User: The target is a DUF6869 domain-containing protein.

Target sequence: MTEEDIHQLAQDYMGYFTRGADAQQAQFRAVETLWRLCRDDAALGFKVIWEAVNLVEADNMKALAFLGTGPLEDLINFHGGEMLGRLIEAARENANFCVALSCVWRNAVSEQAWGTLDGALPEIRASHGRVQAL

Starting nanobody, numbered sequentially: QVQLQESGGGLVQPGGSLRLSCAASGSISDMIAIGWYRQDPGKGRELVALIFSRRLVDYAGSVKGRFTISRDNAKNTVYLEMSSLKPEDTAVYYCNALRREGRGYLKDFWGQGTQVTVSS

Structure prediction before any mutation:
Amino acid sequence: MTEEDIHQLAQDYMGYFTRGADAQQAQFRAVETLWRLCRDDAALGFKVIWEAVNLVEADNMKALAFLGTGPLEDLINFHGGEMLGRLIEAARENANFCVALSCVWRNAVSEQAWGTLDGALPEIRASHGRVQAL
Amino acid sequence: QVQLQESGGGLVQPGGSLRLSCAASGSISDMIAIGWYRQDPGKGRELVALIFSRRLVDYAGSVKGRFTISRDNAKNTVYLEMSSLKPEDTAVYYCNALRREGRGYLKDFWGQGTQVTVSS
């Protein structure tokens, strides 16, 4: 998979939010492809997600939530604690990534993974100055 | 197919309070995001508040500290509690839900809207 292929996959995954409903068919195929990458090649899956968070503005929280409730949950569930540690460090480096990771559902991952996320993310969000409900 | 029905709009004086409700015909616990947009005549819809998880809510800057969004999953209902209302809050308020359909399709559902008017 080339860098252009990775970029195109990220663009297609986010297409509903960047190009509208006409992008849905390409997005459907991208969702299936990214799911397989997250299962079979975590490094490529992560790289596509990283590209995708950088395609949208910080205020496009629906798009970031779509990454959180999909491939980020998949990475956590397929690869466990070492991957979770890498995701948390990515959240320290990138505010949009932090928002996306914050959208992981409690019931979609193990209690241990949830506890780790819940313990780390509030401070990381605060360090980025992201707008949150008080 | 999910149907959203807003209620609770009306006329209120500046500084007043209102509570909007959005009743969903199906489960709201599986939504990627659910909440409220508003629209002035001749303008596009703008974000007011969205819930993504119990600990992650996004508010428009203009309403932060005055509006509170909440949900009751058992009743499939989302609420917007509005206080310290200003004339600039006058708009049609729409309930919105974003749901993943099947394995990858996304669908936005919209209510019909409820009018909120803030004037003396």

Reply: Every structure, gain, loss and neutral effect here is computed rather than measured.

User: The first step changes the binder's G to P at position 104 and L to M at 106, in CDR3. G104 only grazes the target, while L106 contacts target Y16, F17, F66 and Q24. How does the interaction change?

Reply: It is predicted to weaken, so the start remains the reference. P104 reaches target Y13, V31, F66 and T69, but M106 meets only A65 and F66, and the binder shifts. Lost aromatic packing may contribute.

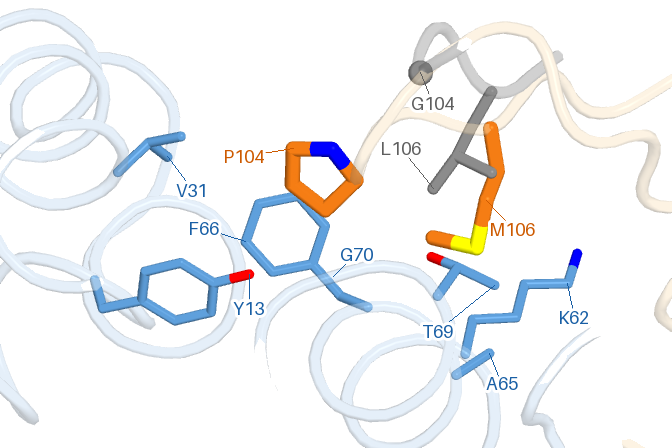
Substitutions at 104 and 106 near target Y13 and F66, with the old binder superposed, old side chains gray, new ones orange and target residues blue. Dashes in these pictures mark polar contacts in a single prediction; a bond that most other predictions lack is treated as absent in the text.

User: How does N to Q at position 96 change affinity? N96 hydrogen-bonds to target K62.

Reply: Predicted affinity drops. Q96 makes no lasting contact, and the binder shifts, losing other contacts with K62. The longer amide may misplace the bond.

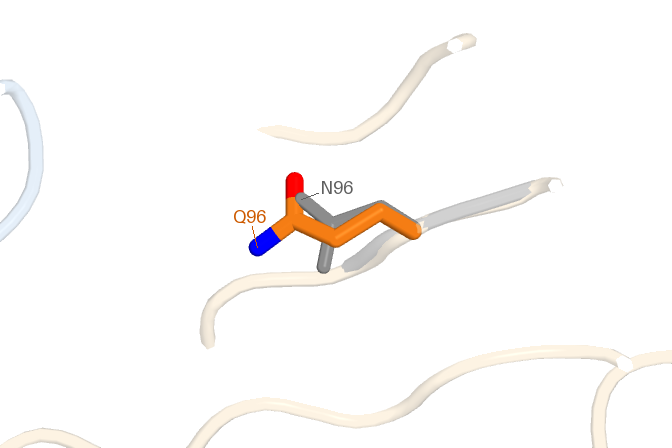
N to Q at position 96, with the old binder superposed.

User: Is Y to E at position 59, with R to K at 103, a downgrade? Y59 has no stable contact, and R103 forms a salt bridge with target E32.

Reply: Yes, a large predicted downgrade. The binder cannot be placed reliably, so contacts offer no explanation.

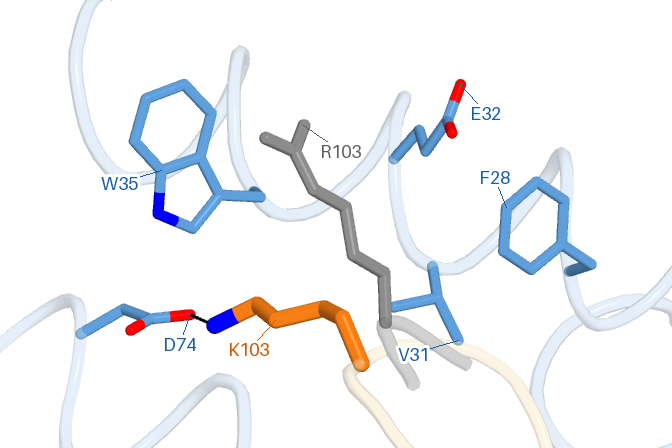
R to K at position 103, near target E32 and W35.

User: State the effect of Y to W at position 59 with L to Y at 106, the leucine lying against target Y16, F17 and F66.

Reply: The modelled interaction is diminished. W59 reaches target A133, but Y106 keeps only F66 of those three. Its ring may fit that aromatic patch poorly.

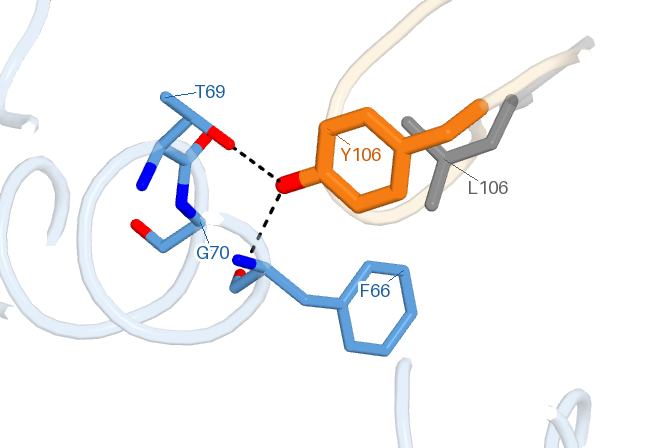
L to Y at position 106, near target F66 and T69, with the old binder superposed.

User: What does S to P at position 53, in CDR2, do to affinity? S53 has no consistent partner.

Reply: It raises predicted affinity, and this becomes the reference. P53 rests against target C103 and W105, while binder R100 gains a hydrogen bond to target Y13. Proline plausibly adds nonpolar surface and stiffens the loop.

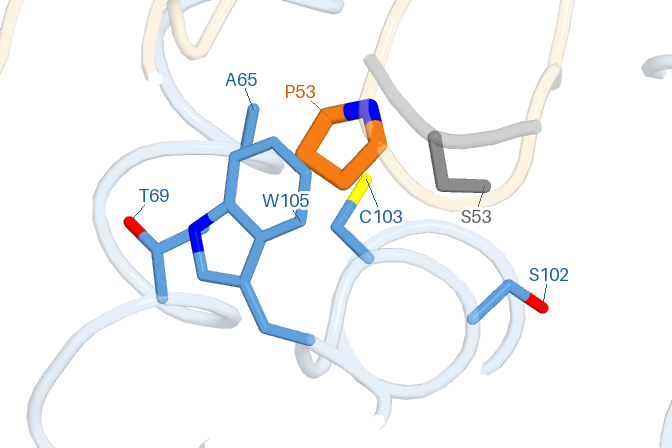
S to P at position 53, near target C103 and W105.

User: Should L to Y at position 56 count as a downgrade? L56 sits among target S102, R125, V131 and A133.

Reply: Yes, a severe one in the predictions. Y56 meets target M61, R125 and R130, and binder R55 and V57 lose backbone bonds to target L134 and Q132. The ring may displace the target's C-terminal tail.

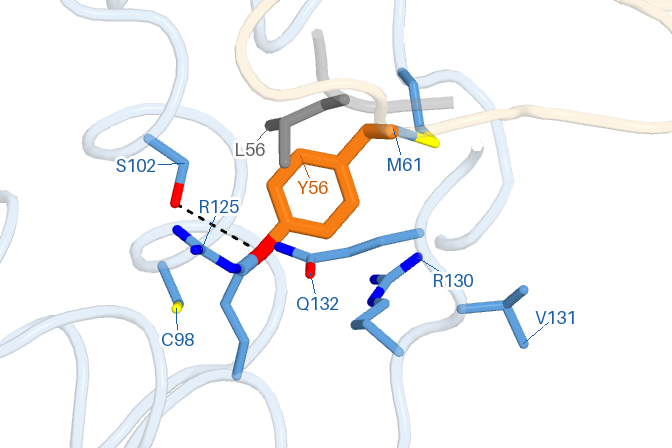
L to Y at position 56, near target M61, R125 and R130.

User: How do M to L at position 31 and R to Y at 54 alter the interaction? M31 brushes target W105. R54 bonds to target S102's backbone, touches V104 and pairs with D118.

Reply: It is predicted to weaken greatly. L31 still only brushes W105, while Y54 lies against target S102 and R125. Losing the arginine's polar contacts may matter, though neither substitution is tested alone.

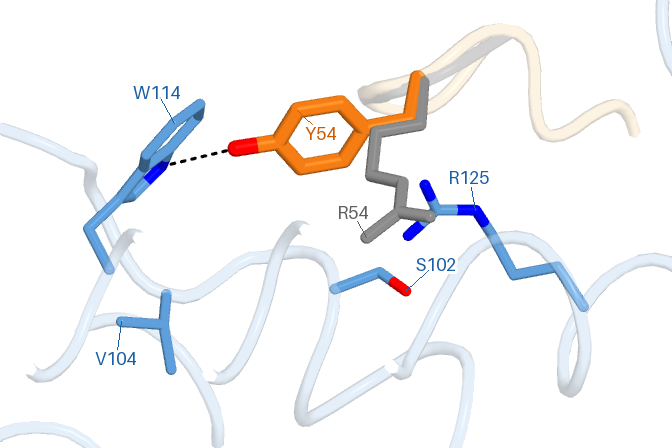
R to Y at position 54, near target S102 and R125, with the old binder superposed.

User: How does affinity respond to I to V at position 51 with L to Q at 106? I51 touches target L134, and L106 the aromatic patch.

Reply: Computed affinity falls sharply. V51 loses its contact. Q106 stays on the patch and bonds to target Q27, but binder R100 loses its bonds to target Y13 and F66. A polar amide may suit those rings poorly, though V51 could share responsibility.

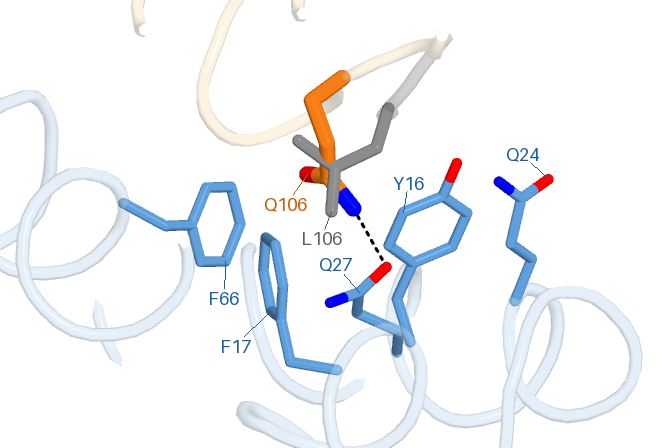
L to Q at position 106, near target Y16, F17, Q27 and F66.

User: Is I to L at position 32, with D to G at 58, a downgrade? I32 contacts target A65, F66 and T69, and D58 contacts target M61.

Reply: Yes, by a wide predicted margin. L32 keeps the same partners, G58 hardly reaches M61, and binder R100 loses its bond to target Y13. Glycine may loosen CDR2, but these changes do not fully explain the drop.

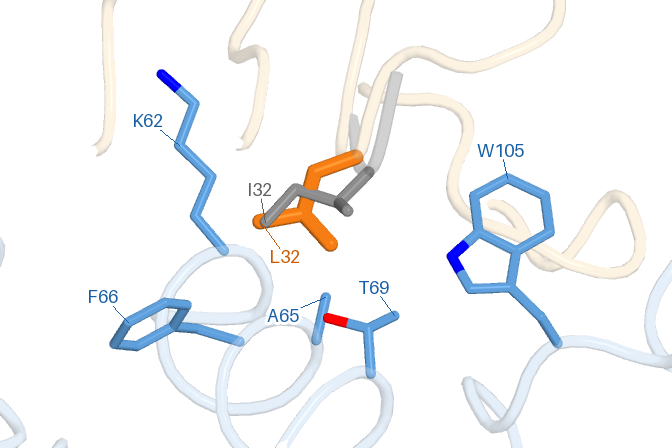
I to L at position 32, near target A65, F66 and T69.

User: State the effect of F to L at position 52 with R to N at 54. F52 touches target M61, K62 and A65, and R54 engages target S102, V104 and D118.

Reply: The modelled interaction is enhanced, and both substitutions join the reference. L52 contacts target M61 and C103. N54 hydrogen-bonds to the backbone of target S102, V104 and R106 and rests against W114. A short amide may suit this backbone better than arginine or tyrosine, although its share cannot be separated from that of L52.

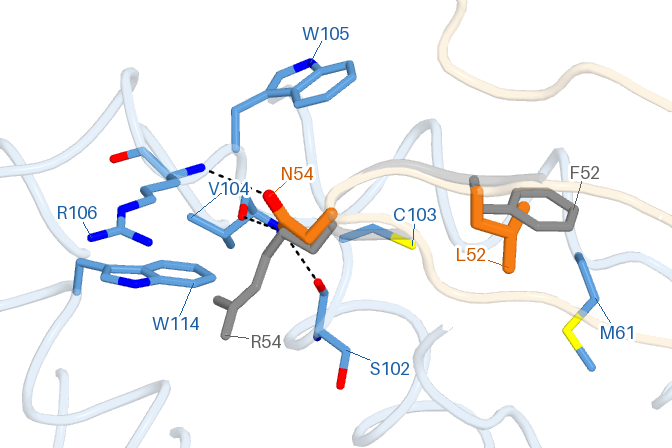
Substitutions at 52 and 54, near target M61, S102, V104 and R106.

User: How do R to G at position 55 and Y to L at 105 change affinity? R55 touches target L134 and bonds to its backbone, and Y105 touches target Q24.

Reply: Predicted affinity is about the same, so the reference stays. G55 keeps the bond, which needs no side chain, and L105 still meets Q24, perhaps explaining the tolerance.

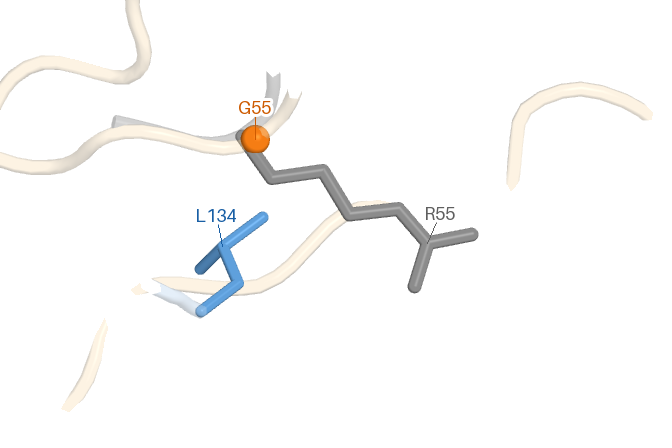
R to G at position 55, beside target L134.

User: Is R to G at position 55 a downgrade when paired with V to I at 57? V57 contacts target Q132 and L134, with a backbone bond to Q132.

Reply: No, it is a predicted lateral move and is not kept. G55 only skims the tail, but I57 retains the Q132 bond and L134 contact, which may suffice.

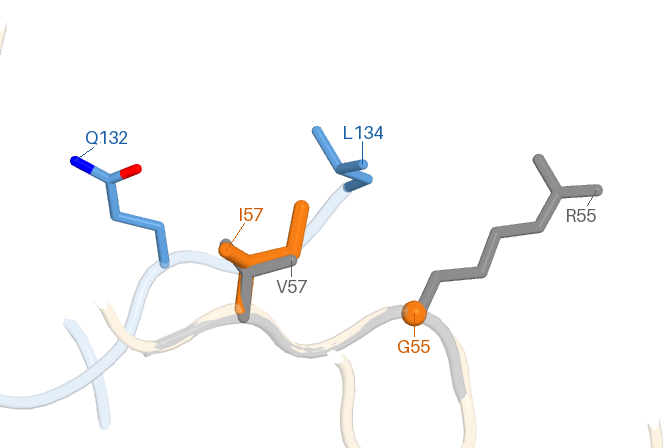
Substitutions at 55 and 57, beside target Q132 and L134.

User: State how N to W at position 96, replacing a hydrogen-bond partner of target K62, alters the interaction.

Reply: The predicted interaction is greatly diminished. W96 touches K62 without bonding, and binder Y37 loses contact with that lysine. Together with the glutamine result, this suggests a need for a short polar group.

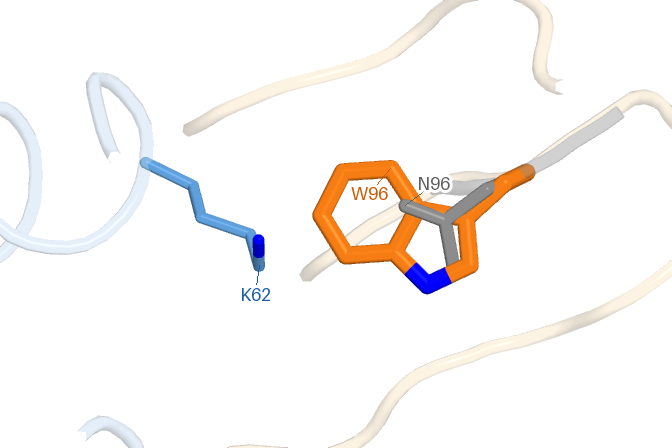
N to W at position 96, beside target K62.

User: What does Y to L at position 105 alone do to affinity? Y105 lies against target Q24.

Reply: It is expected to change little, and the reference stands. L105 only grazes Q24, suggesting that this contact contributes little.

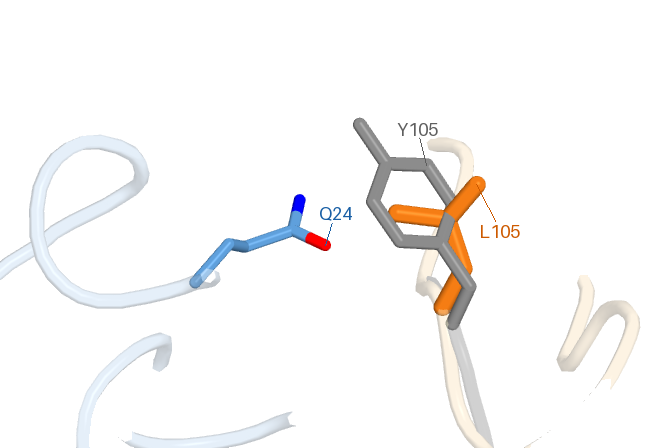
Y to L at position 105, beside target Q24.

User: Is L to I at position 98, with L to V at 106, a downgrade? L98 touches target F17 and K62, and L106 the aromatic patch and Q24.

Reply: No, the prediction is essentially level, and the reference stays. Both keep their partners, although binder D108 loses its salt bridge to target K62. Similar branched, nonpolar side chains seem adequate here.

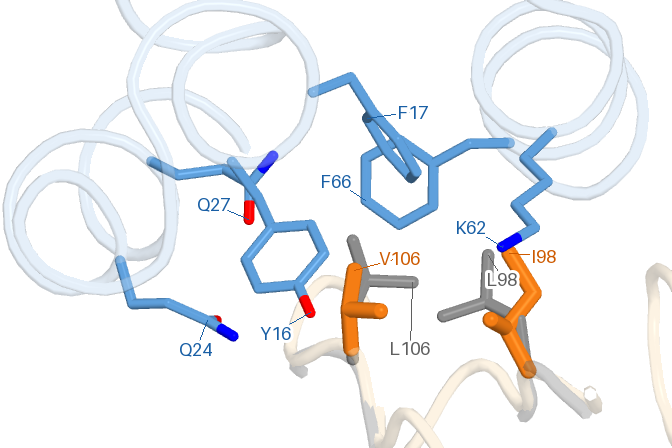
Substitutions at 98 and 106, near target Y16, F17, K62 and F66.

User: How does V to I at position 57 alone alter the interaction? V57 lies along target Q132 and L134.

Reply: The modelled interaction is essentially unaltered, so valine stays. I57 preserves the Q132 backbone bond and L134 contact, apparently accommodating the extra carbon.

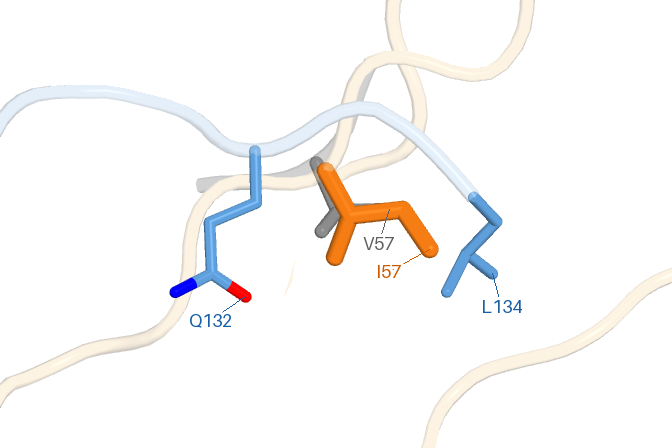
V to I at position 57, beside target Q132 and L134.

User: Which design is best overall?

Reply: The one carrying S to P at position 53, F to L at 52 and R to N at 54. It is predicted to be far better than the start, with a confidently modelled interface.

Its sequence: QVQLQESGGGLVQPGGSLRLSCAASGSISDMIAIGWYRQDPGKGRELVALILPNRLVDYAGSVKGRFTISRDNAKNTVYLEMSSLKPEDTAVYYCNALRREGRGYLKDFWGQGTQVTVSS

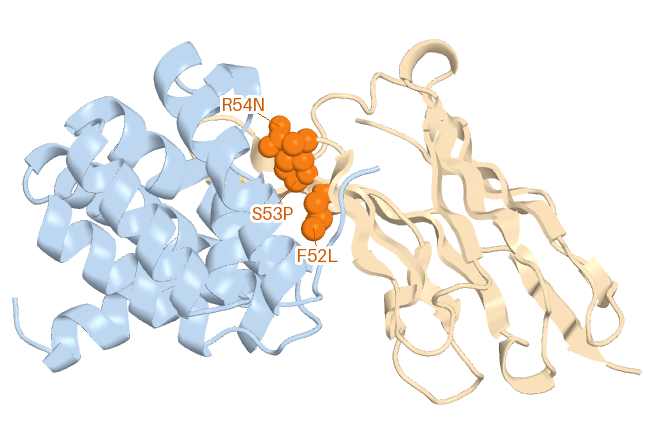
The final complex, with the target pale blue, the binder pale orange and the changed side chains as orange spheres.

User: What does this target want from a binder?

Reply: In CDR2, the predictions favor proline at 53 against target C103 and W105, and leucine at 52 together with asparagine at 54, whose amide bonds to the target's backbone. Leucine at 56 and backbone pairing at 57 engage the target's tail.

In CDR3, they favor a short amide at 96 for target K62, and branched nonpolar side chains at 98 and 106 for the patch of target Y16, F17 and F66. Binder I32 and R100 cover target F66 and T69, and several large declines coincide with R100 losing its bond to target Y13. Binder positions 55, 57 and 105 tolerate the substitutions tried.

The predictions disfavor glutamine or tryptophan at 96 and tyrosine at 56. Tyrosine at 54, glycine at 58, and methionine, tyrosine or glutamine at 106 also merit caution, though each appears only alongside another substitution.